# Antibody variants against an RNA-binding S4 domain-containing protein

This site on the RNA-binding S4 domain-containing protein from Micrococcaceae mixes basic and acidic side chains with a few nonpolar ones, spread over loops and short helices. An antibody has to cover that surface while paying for the water it strips from charged groups on both sides.

Target sequence: MSTDPEPLSIRDDMIRLGQAMKLANLVEDGQQARTVITEGYVSVNGRTVTERGRQLHPGDVIEFSGRAVRLEKEA

Starting antibody Fv: VH: EVQLVESGGGLVQPGRSLRLSCTASGFTITDYRMSWVRQAPGKGLEWVAEIRNRRGKVHTEYAESVKGRFTISRDDSKSIVYLQMNSLRTEDTALYYCTRKDDIYSSGTDSYYEGILVWGKGTTVTVSS VL: DIQMTQSPSSVSASVGDRVTITCRASQSIDDDLNWYQQKPGKAPKLLIYAASSLQSGVPSRFSGSGSGTDFTLTISSLQPEDFASYFCQQGETTRLTFGGGTKVEME

In silico complex, binder last:
Amino acid sequence: MSTDPEPLSIRDDMIRLGQAMKLANLVEDGQQARTVITEGYVSVNGRTVTERGRQLHPGDVIEFSGRAVRLEKEA
Amino acid sequence: EVQLVESGGGLVQPGRSLRLSCTASGFTITDYRMSWVRQAPGKGLEWVAEIRNRRGKVHTEYAESVKGRFTISRDDSKSIVYLQMNSLRTEDTALYYCTRKDDIYSSGTDSYYEGILVWGKGTTVTVSS
Amino acid sequence: DIQMTQSPSSVSASVGDRVTITCRASQSIDDDLNWYQQKPGKAPKLLIYAASSLQSGVPSRFSGSGSGTDFTLTISSLQPEDFASYFCQQGETTRLTFGGGTKVEME
Repeated sequence: MSTDPEPLSIRDDMIRLGQAMKLANLVEDGQQARTVITEGYVSVNGRTVTERGRQLHPGDVIEFSGRAVRLEKEA
Repeated sequence: EVQLVESGGGLVQPGRSLRLSCTASGFTITDYRMSWVRQAPGKGLEWVAEIRNRRGKVHTEYAESVKGRFTISRDDSKSIVYLQMNSLRTEDTALYYCTRKDDIYSSGTDSYYEGILVWGKGTTVTVSS
Repeated sequence: DIQMTQSPSSVSASVGDRVTITCRASQSIDDDLNWYQQKPGKAPKLLIYAASSLQSGVPSRFSGSGSGTDFTLTISSLQPEDFASYFCQQGETTRLTFGGGTKVEME
């Protein structure tokens, strides 16, 4: 899947996976984030991640449902 | 100044319809999750419906108690949120608030949270025979 | 939908009292729990978000705790302006739900 990541600006140096997916509108709410992550539909940097609380940092790339986002520190 | 002003409430008989309006000022309504929350006399709060943009499209969601009877909509150019209420029942009697949900960020938790920070004064709907 | 069970439904208290209100979710909502205060004739006001974080301008006598399914709002020393109704609200799902409310009234 040849999708260039969309930027996702974050205010801190860290955000947890579930919240990043909510912020990026990859999911509708926290319950959906938990479900799709724990069931193995989400990848971070090319690897499946099943922990909703996985810490992510600027430069990390989330992939879900044909979309990809790259975290960037807010200027 | 951010403000929400509701109108359109009144006394109606069961089975009839009403449309509520919420005029928003001081912000762009398409940037936020806009909702209706109601409160029956002497009772608690009940979320009714939400309208928002998601991925360039309009999304709506309803409480189960009103799904199929109520429709939330908006006129972006006029900055108005509507609640069309059909097939009204006596249990729909309430003060209806228009609300705006704001994003809240907390350093020290891993989070993006939301809260209802802006409320109108409400408009009263009474459904009675 | 997630059911929010709030207790007590009312409490009679005096200025200076410690007041504790509890809220229980029917399934885990992690820490996505807000508390609102509503005075008679007024719209609700956000007090606490993320279970324990105070909203701007809220006095430090208010505190929140809990995660998962069990949550508590505490007023450490009740003031005259705190006689009001209090509601919890979960934000884990798009279909928001509120607790039934707790009326704090003067003894």

All structures and outcomes here come from computational prediction, and none has been confirmed by experiment. Numbering is sequential along each chain, with no antibody scheme applied. Each mutant is built on the running best, initially the starting design, and compared with it; its mutations carry forward only where stated.

1. Light-chain E92V is predicted to impair binding severely. Glu92, in CDR-L3, lies against target Gly30 and Gln31, makes backbone-to-backbone hydrogen bonds with them, and forms salt bridges to target Arg34 and Arg52. The mutant has no reliable pose, but valine cannot make those bridges and probably offers too little surface in return.

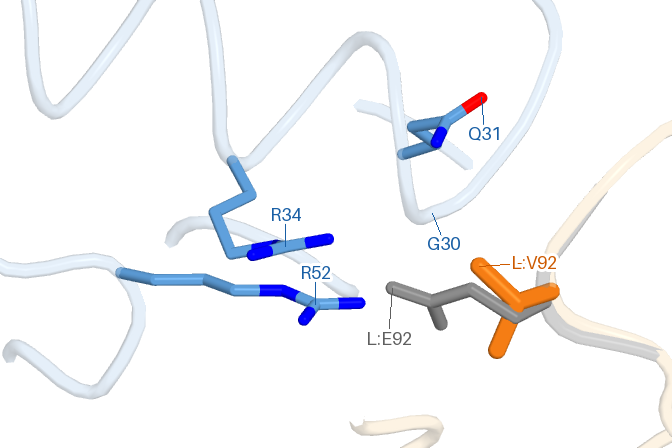
Light-chain E92V laid onto the earlier pose, with the old side chain gray, the new one orange, and target Gly30, Gln31, Arg34 and Arg52 blue. Dashes in these pictures mark polar contacts in a single prediction; the text counts only contacts that most of the models share.

2. With heavy-chain Y112H, predicted affinity falls. Tyr112, in CDR-H3, rests against target Lys22 and Leu23. The smaller, more polar histidine may suit their hydrocarbon surfaces less well, although its placement is too uncertain to confirm that.

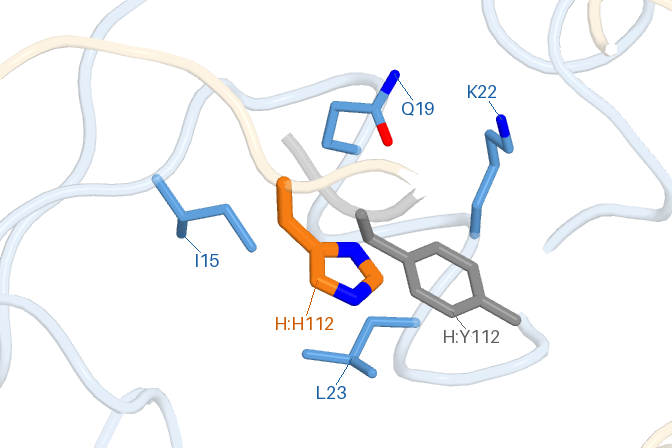
Heavy-chain Y112H with target Ile15, Gln19, Lys22 and Leu23.

3. Light-chain E92D underperforms in silico. Aspartate keeps the charge but is one methylene shorter, so it may struggle to reach target Arg34 and Arg52. No dependable pose is available to check this, but negative charge alone appears insufficient.

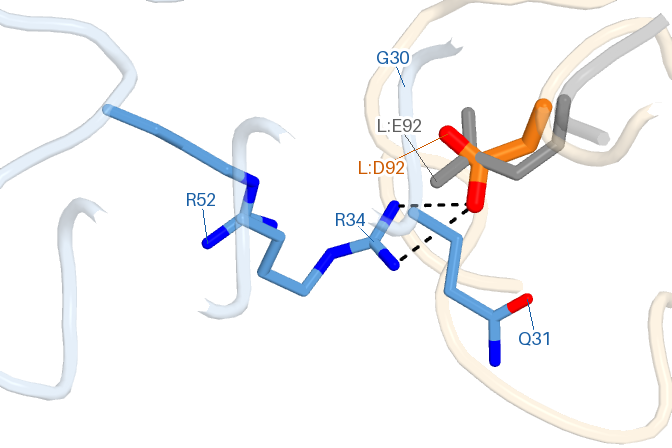
Light-chain E92D with target Gly30, Gln31, Arg34 and Arg52.

4. Light-chain E92F is predicted to improve binding and becomes the running best. Phenylalanine keeps the backbone hydrogen bonds and packing at target Gly30 and Gln31, and trades both salt bridges for packing against target Arg34. Light-chain Gln27 and Ser28 gain hydrogen bonds to target Gln31 and Arg34, respectively, while heavy-chain Asp110 loses its salt bridge to target Arg16. A broad ring against glycine and arginine plausibly gives more than the ion pairs did, since it costs less to desolvate.

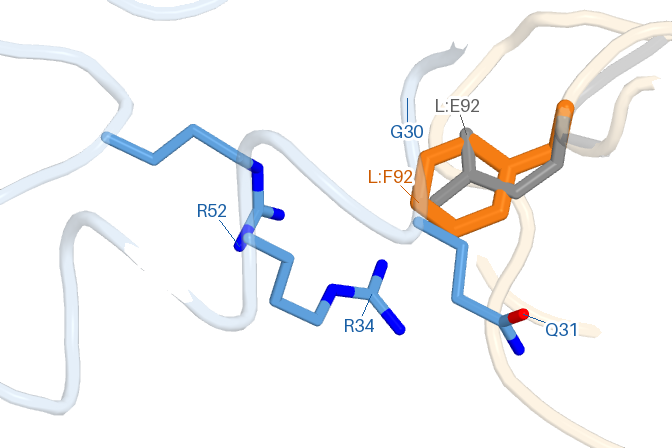
Light-chain E92F with target Gly30, Gln31, Arg34 and Arg52.

5. Light-chain F92R sends computed binding sharply down. The ring that covered target Gly30, Gln31 and Arg34 gives way to a flexible cation. Repulsion from target Arg34 and Arg52 is a reasonable guess, though the complex cannot be modelled with confidence.

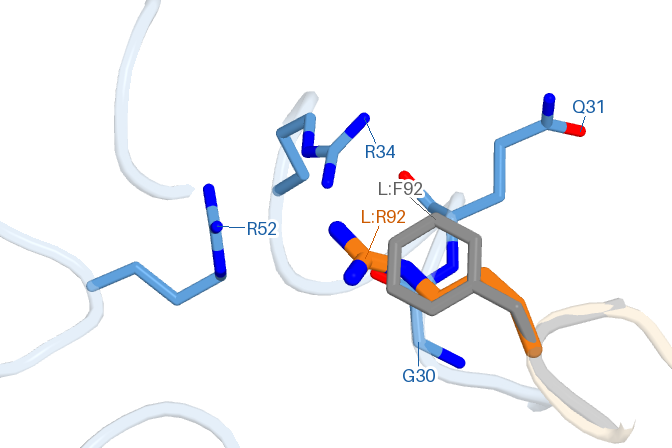
Light-chain F92R laid onto the earlier pose, with target Gly30, Gln31, Arg34 and Arg52.

6. Heavy-chain Y112T is predicted to be deleterious. Where tyrosine lay against target Lys22 and Leu23, threonine only grazes them and target Gln19. A new contact between heavy-chain Asp110 and target Ile15 does not make up the difference. Taken with histidine, this suggests a need for a large, mostly nonpolar side chain.

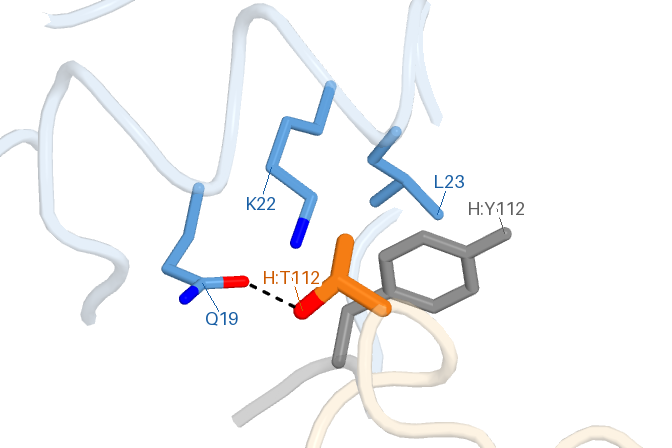
Heavy-chain Y112T with target Gln19, Lys22 and Leu23.

7. With light-chain F92S, predicted affinity falls steeply. No trustworthy pose emerges. Serine could in principle keep the backbone hydrogen bonds to target Gly30 and Gln31, so the missing ring is the likelier cause.

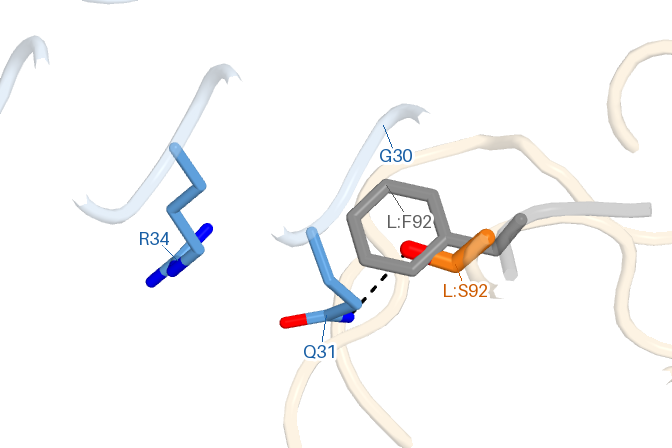
Light-chain F92S with target Gly30, Gln31 and Arg34.

8. Heavy-chain D110T is predicted to be neutral, and Asp110 stays. The backbone of this CDR-H3 aspartate hydrogen-bonds to target Asp12, whereas threonine leans on target Arg16. One modest contact seems to substitute for another.

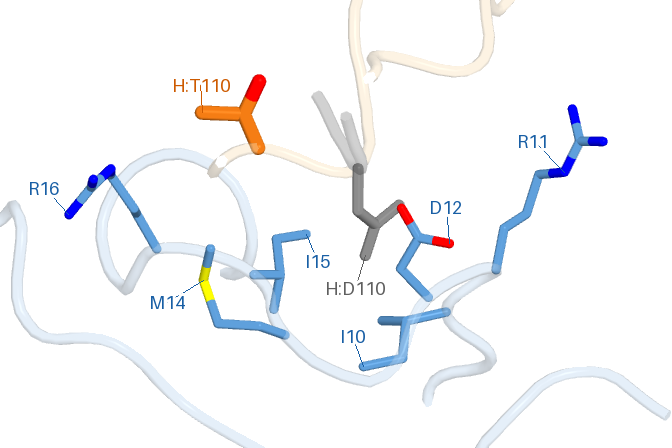
Heavy-chain D110T with target Arg11, Asp12, Met14, Ile15 and Arg16.

9. Heavy-chain R55T leaves computed binding about level. Arg55, in CDR-H2, hydrogen-bonds to the backbone of target Asn25 but sits near the like charge of target Arg67. Threonine hardly reaches either, so the lost bond and the relieved repulsion may cancel.

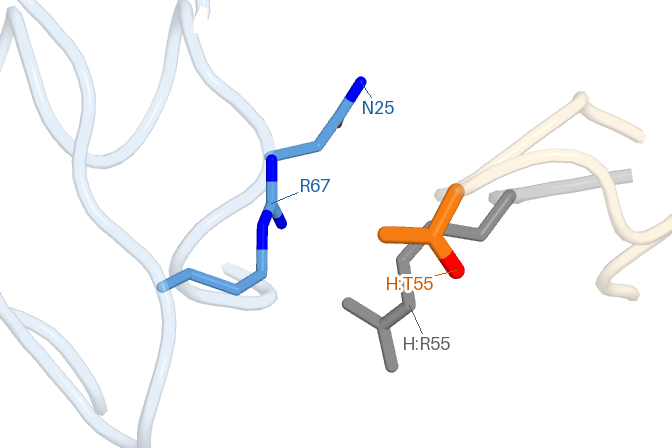
Heavy-chain R55T with target Asn25 and Arg67.

10. Light-chain F92E and T94V together underperform badly in silico. Glu92 recovers its salt bridges to target Arg34 and Arg52, but the hydrogen bonds from light-chain Gln27 and Ser28 disappear, as does a bridge from heavy-chain Arg52 to target Glu28. In CDR-L3, Val94 gives up threonine's side-chain hydrogen bond to target Asp29, keeps the backbone one, and packs against target Glu28 and Asp29. Mutant 4 makes the loss of phenylalanine a likely contributor, but valine's share is not isolated.

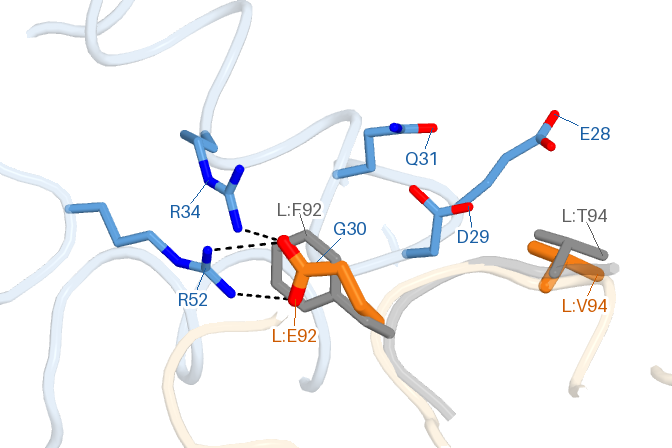
Light-chain F92E and T94V with target Glu28, Asp29, Gly30, Gln31, Arg34 and Arg52.

11. Light-chain F92Q is predicted to be strongly deleterious. Glutamine has neither the ring that covered target Gly30, Gln31 and Arg34 nor the charge that let glutamate pair with the target arginines. That double lack may explain the result, although the pose is unresolved.

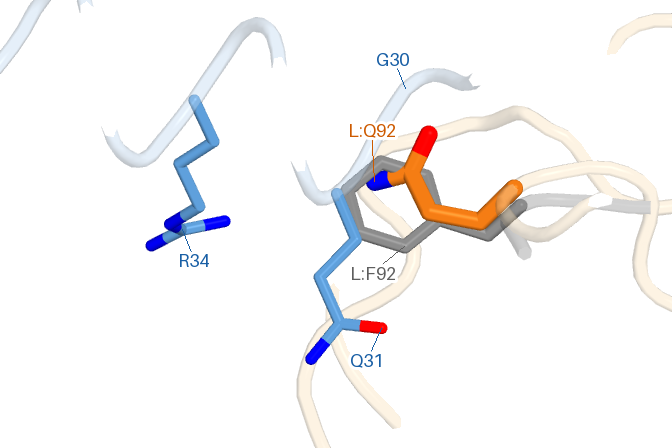
Light-chain F92Q with target Gly30, Gln31 and Arg34.

12. When heavy-chain R55F is combined with light-chain D32N, computed binding goes far down. The first removes the side chain that bonded to target Asn25, and the second neutralizes the CDR-L1 partner of target Lys22. Since heavy-chain position 55 tolerated threonine, the lost salt bridge is a suspect. A poorly fitting phenylalanine is also possible, and there is no reliable structure to help decide.

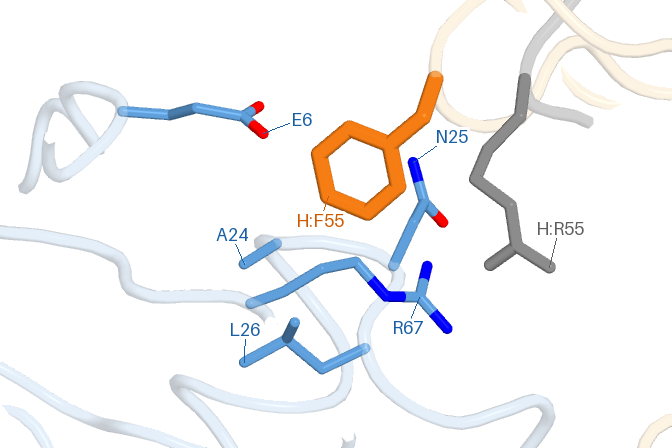
Heavy-chain R55F with target Glu6, Ala24, Asn25, Leu26 and Arg67.

13. With heavy-chain D110S and light-chain T94V, predicted affinity rises, and both mutations enter the running best. Ser110 hydrogen-bonds to target Asp12 through its side chain, where aspartate used its backbone, and packs against target Asp12 and Met14. Val94 again lies against target Glu28 and Asp29 with its backbone bond intact, while heavy-chain Tyr112 loses its packing against target Lys22. Removing a carboxylate beside target Asp12 could help, as could valine's packing, but neither mutation can be credited alone.

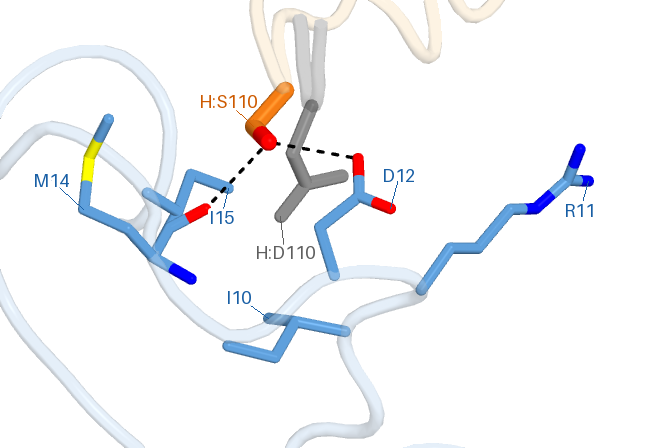
Heavy-chain D110S with target Ile10, Arg11, Asp12, Met14 and Ile15.

14. Heavy-chain R54K makes little difference to predicted affinity, so Arg54 remains. Lysine preserves this CDR-H2 residue's packing and salt bridge with target Glu28, and heavy-chain Arg52 gains a hydrogen bond to target Asn25. Either long cation appears to serve.

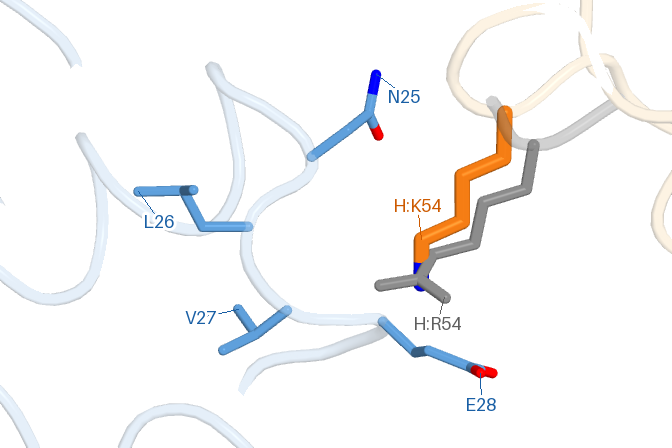
Heavy-chain R54K with target Asn25, Leu26, Val27 and Glu28.

15. Heavy-chain R52H and S111H together are predicted to impair binding. In CDR-H2, His52 hydrogen-bonds to target Glu28, which arginine only brushes in the running best. In CDR-H3, His111 skims target Gln19, as serine did, and also target Arg16. Heavy-chain Arg54 adds contacts with target Leu26 and Val27, and heavy-chain Ser110 adds a backbone bond to target Asp12. These apparent gains do not explain the decline.

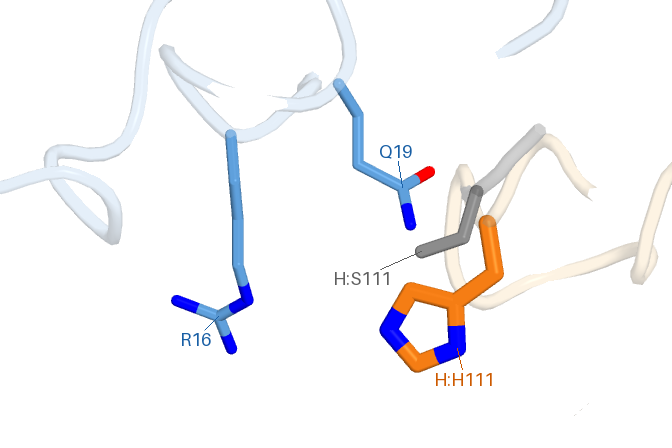
Heavy-chain S111H with target Arg16 and Gln19.

16. Heavy-chain D103L outperforms the running best in silico and replaces it. Asp103, in CDR-H3, had no persistent target contact, and leucine only just reaches target Leu23. Heavy-chain Thr109 gains a backbone hydrogen bond to target Arg16, while heavy-chain Ser110 loses its packing against target Asp12. So slight a direct contact explains little; the benefit may come from removing a charge near a nonpolar patch or from reshaping the loop.

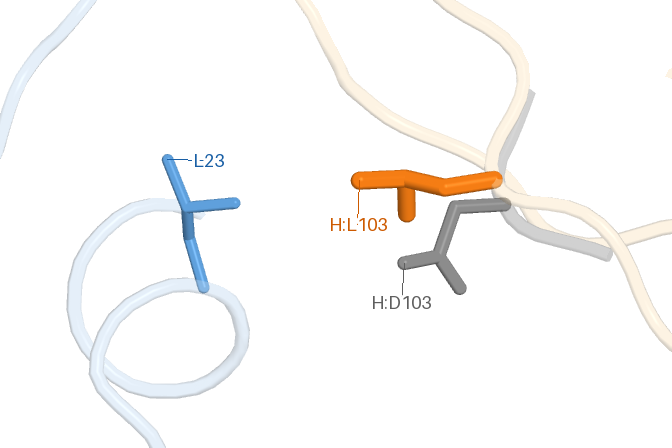
Heavy-chain D103L with target Leu23.

17. Heavy-chain Y112F is predicted to be neutral, and tyrosine is kept. Tyr112 now packs against target Ile15 and Leu23 and hydrogen-bonds to the backbone of target Arg11. Phenylalanine loses that bond, retains a backbone bond to target Gln19, and lies against target Gln19, Lys22 and Leu23. Heavy-chain Tyr105 and Thr109 lose hydrogen bonds, while heavy-chain Ser110 switches from the side chain of target Asp12 to the nearby target backbone. The loop seems able to compensate for the hydroxyl as long as the six-membered ring remains.

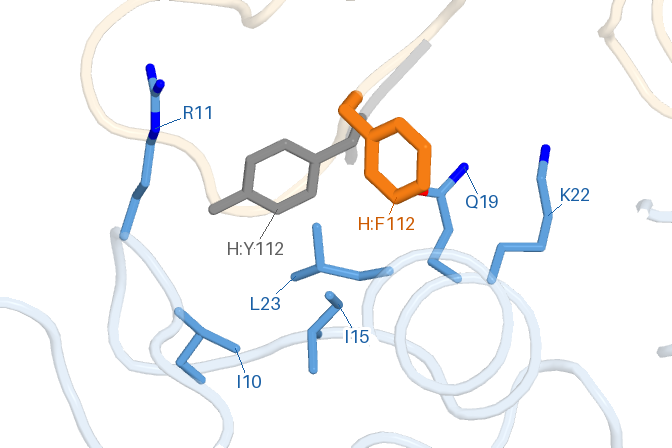
Heavy-chain Y112F with target Arg11, Ile15, Gln19, Lys22 and Leu23.

The best design overall is mutant 16, which carries light-chain E92F and T94V with heavy-chain D103L and D110S. Its predicted binding is far better than that of the start, and its interface is modelled with confidence.

Final sequence: VH: EVQLVESGGGLVQPGRSLRLSCTASGFTITDYRMSWVRQAPGKGLEWVAEIRNRRGKVHTEYAESVKGRFTISRDDSKSIVYLQMNSLRTEDTALYYCTRKDLIYSSGTSSYYEGILVWGKGTTVTVSS VL: DIQMTQSPSSVSASVGDRVTITCRASQSIDDDLNWYQQKPGKAPKLLIYAASSLQSGVPSRFSGSGSGTDFTLTISSLQPEDFASYFCQQGFTVRLTFGGGTKVEME

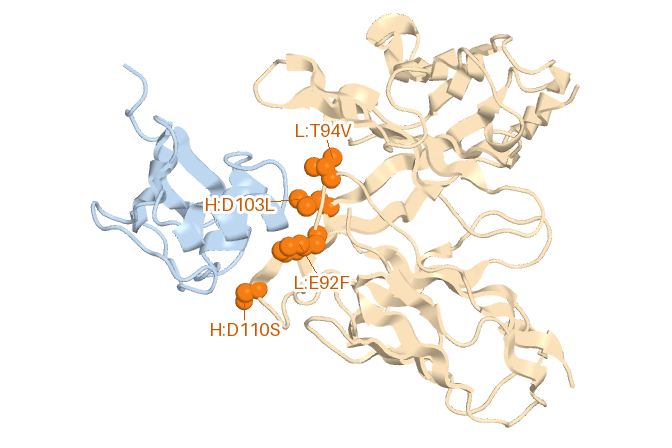
The whole final complex, with the target pale blue, the binder pale orange, and side chains that differ from the start as orange spheres.

The predictions favor an aromatic ring at two positions. At light-chain 92, phenylalanine covers target Gly30, Gln31 and Arg34 and does better than salt-bridging glutamate; valine, aspartate, serine, glutamine and arginine are best avoided. At heavy-chain 112, tyrosine or phenylalanine suits the surface around target Leu23, whereas histidine and threonine lower computed binding.

Around these rings, the predictions favor leucine over aspartate at heavy-chain 103, and heavy-chain Ser110 together with light-chain Val94. The best model keeps complementary charges elsewhere: heavy-chain Arg54, for which lysine also serves, meets target Glu28, and light-chain Asp30, never varied, meets target Arg34 and Arg52. Heavy-chain position 55 tolerates threonine. Light-chain Asp32, opposite target Lys22, and heavy-chain Arg52 and Ser111 are prudent to keep, although the evidence for each comes only from a double mutant.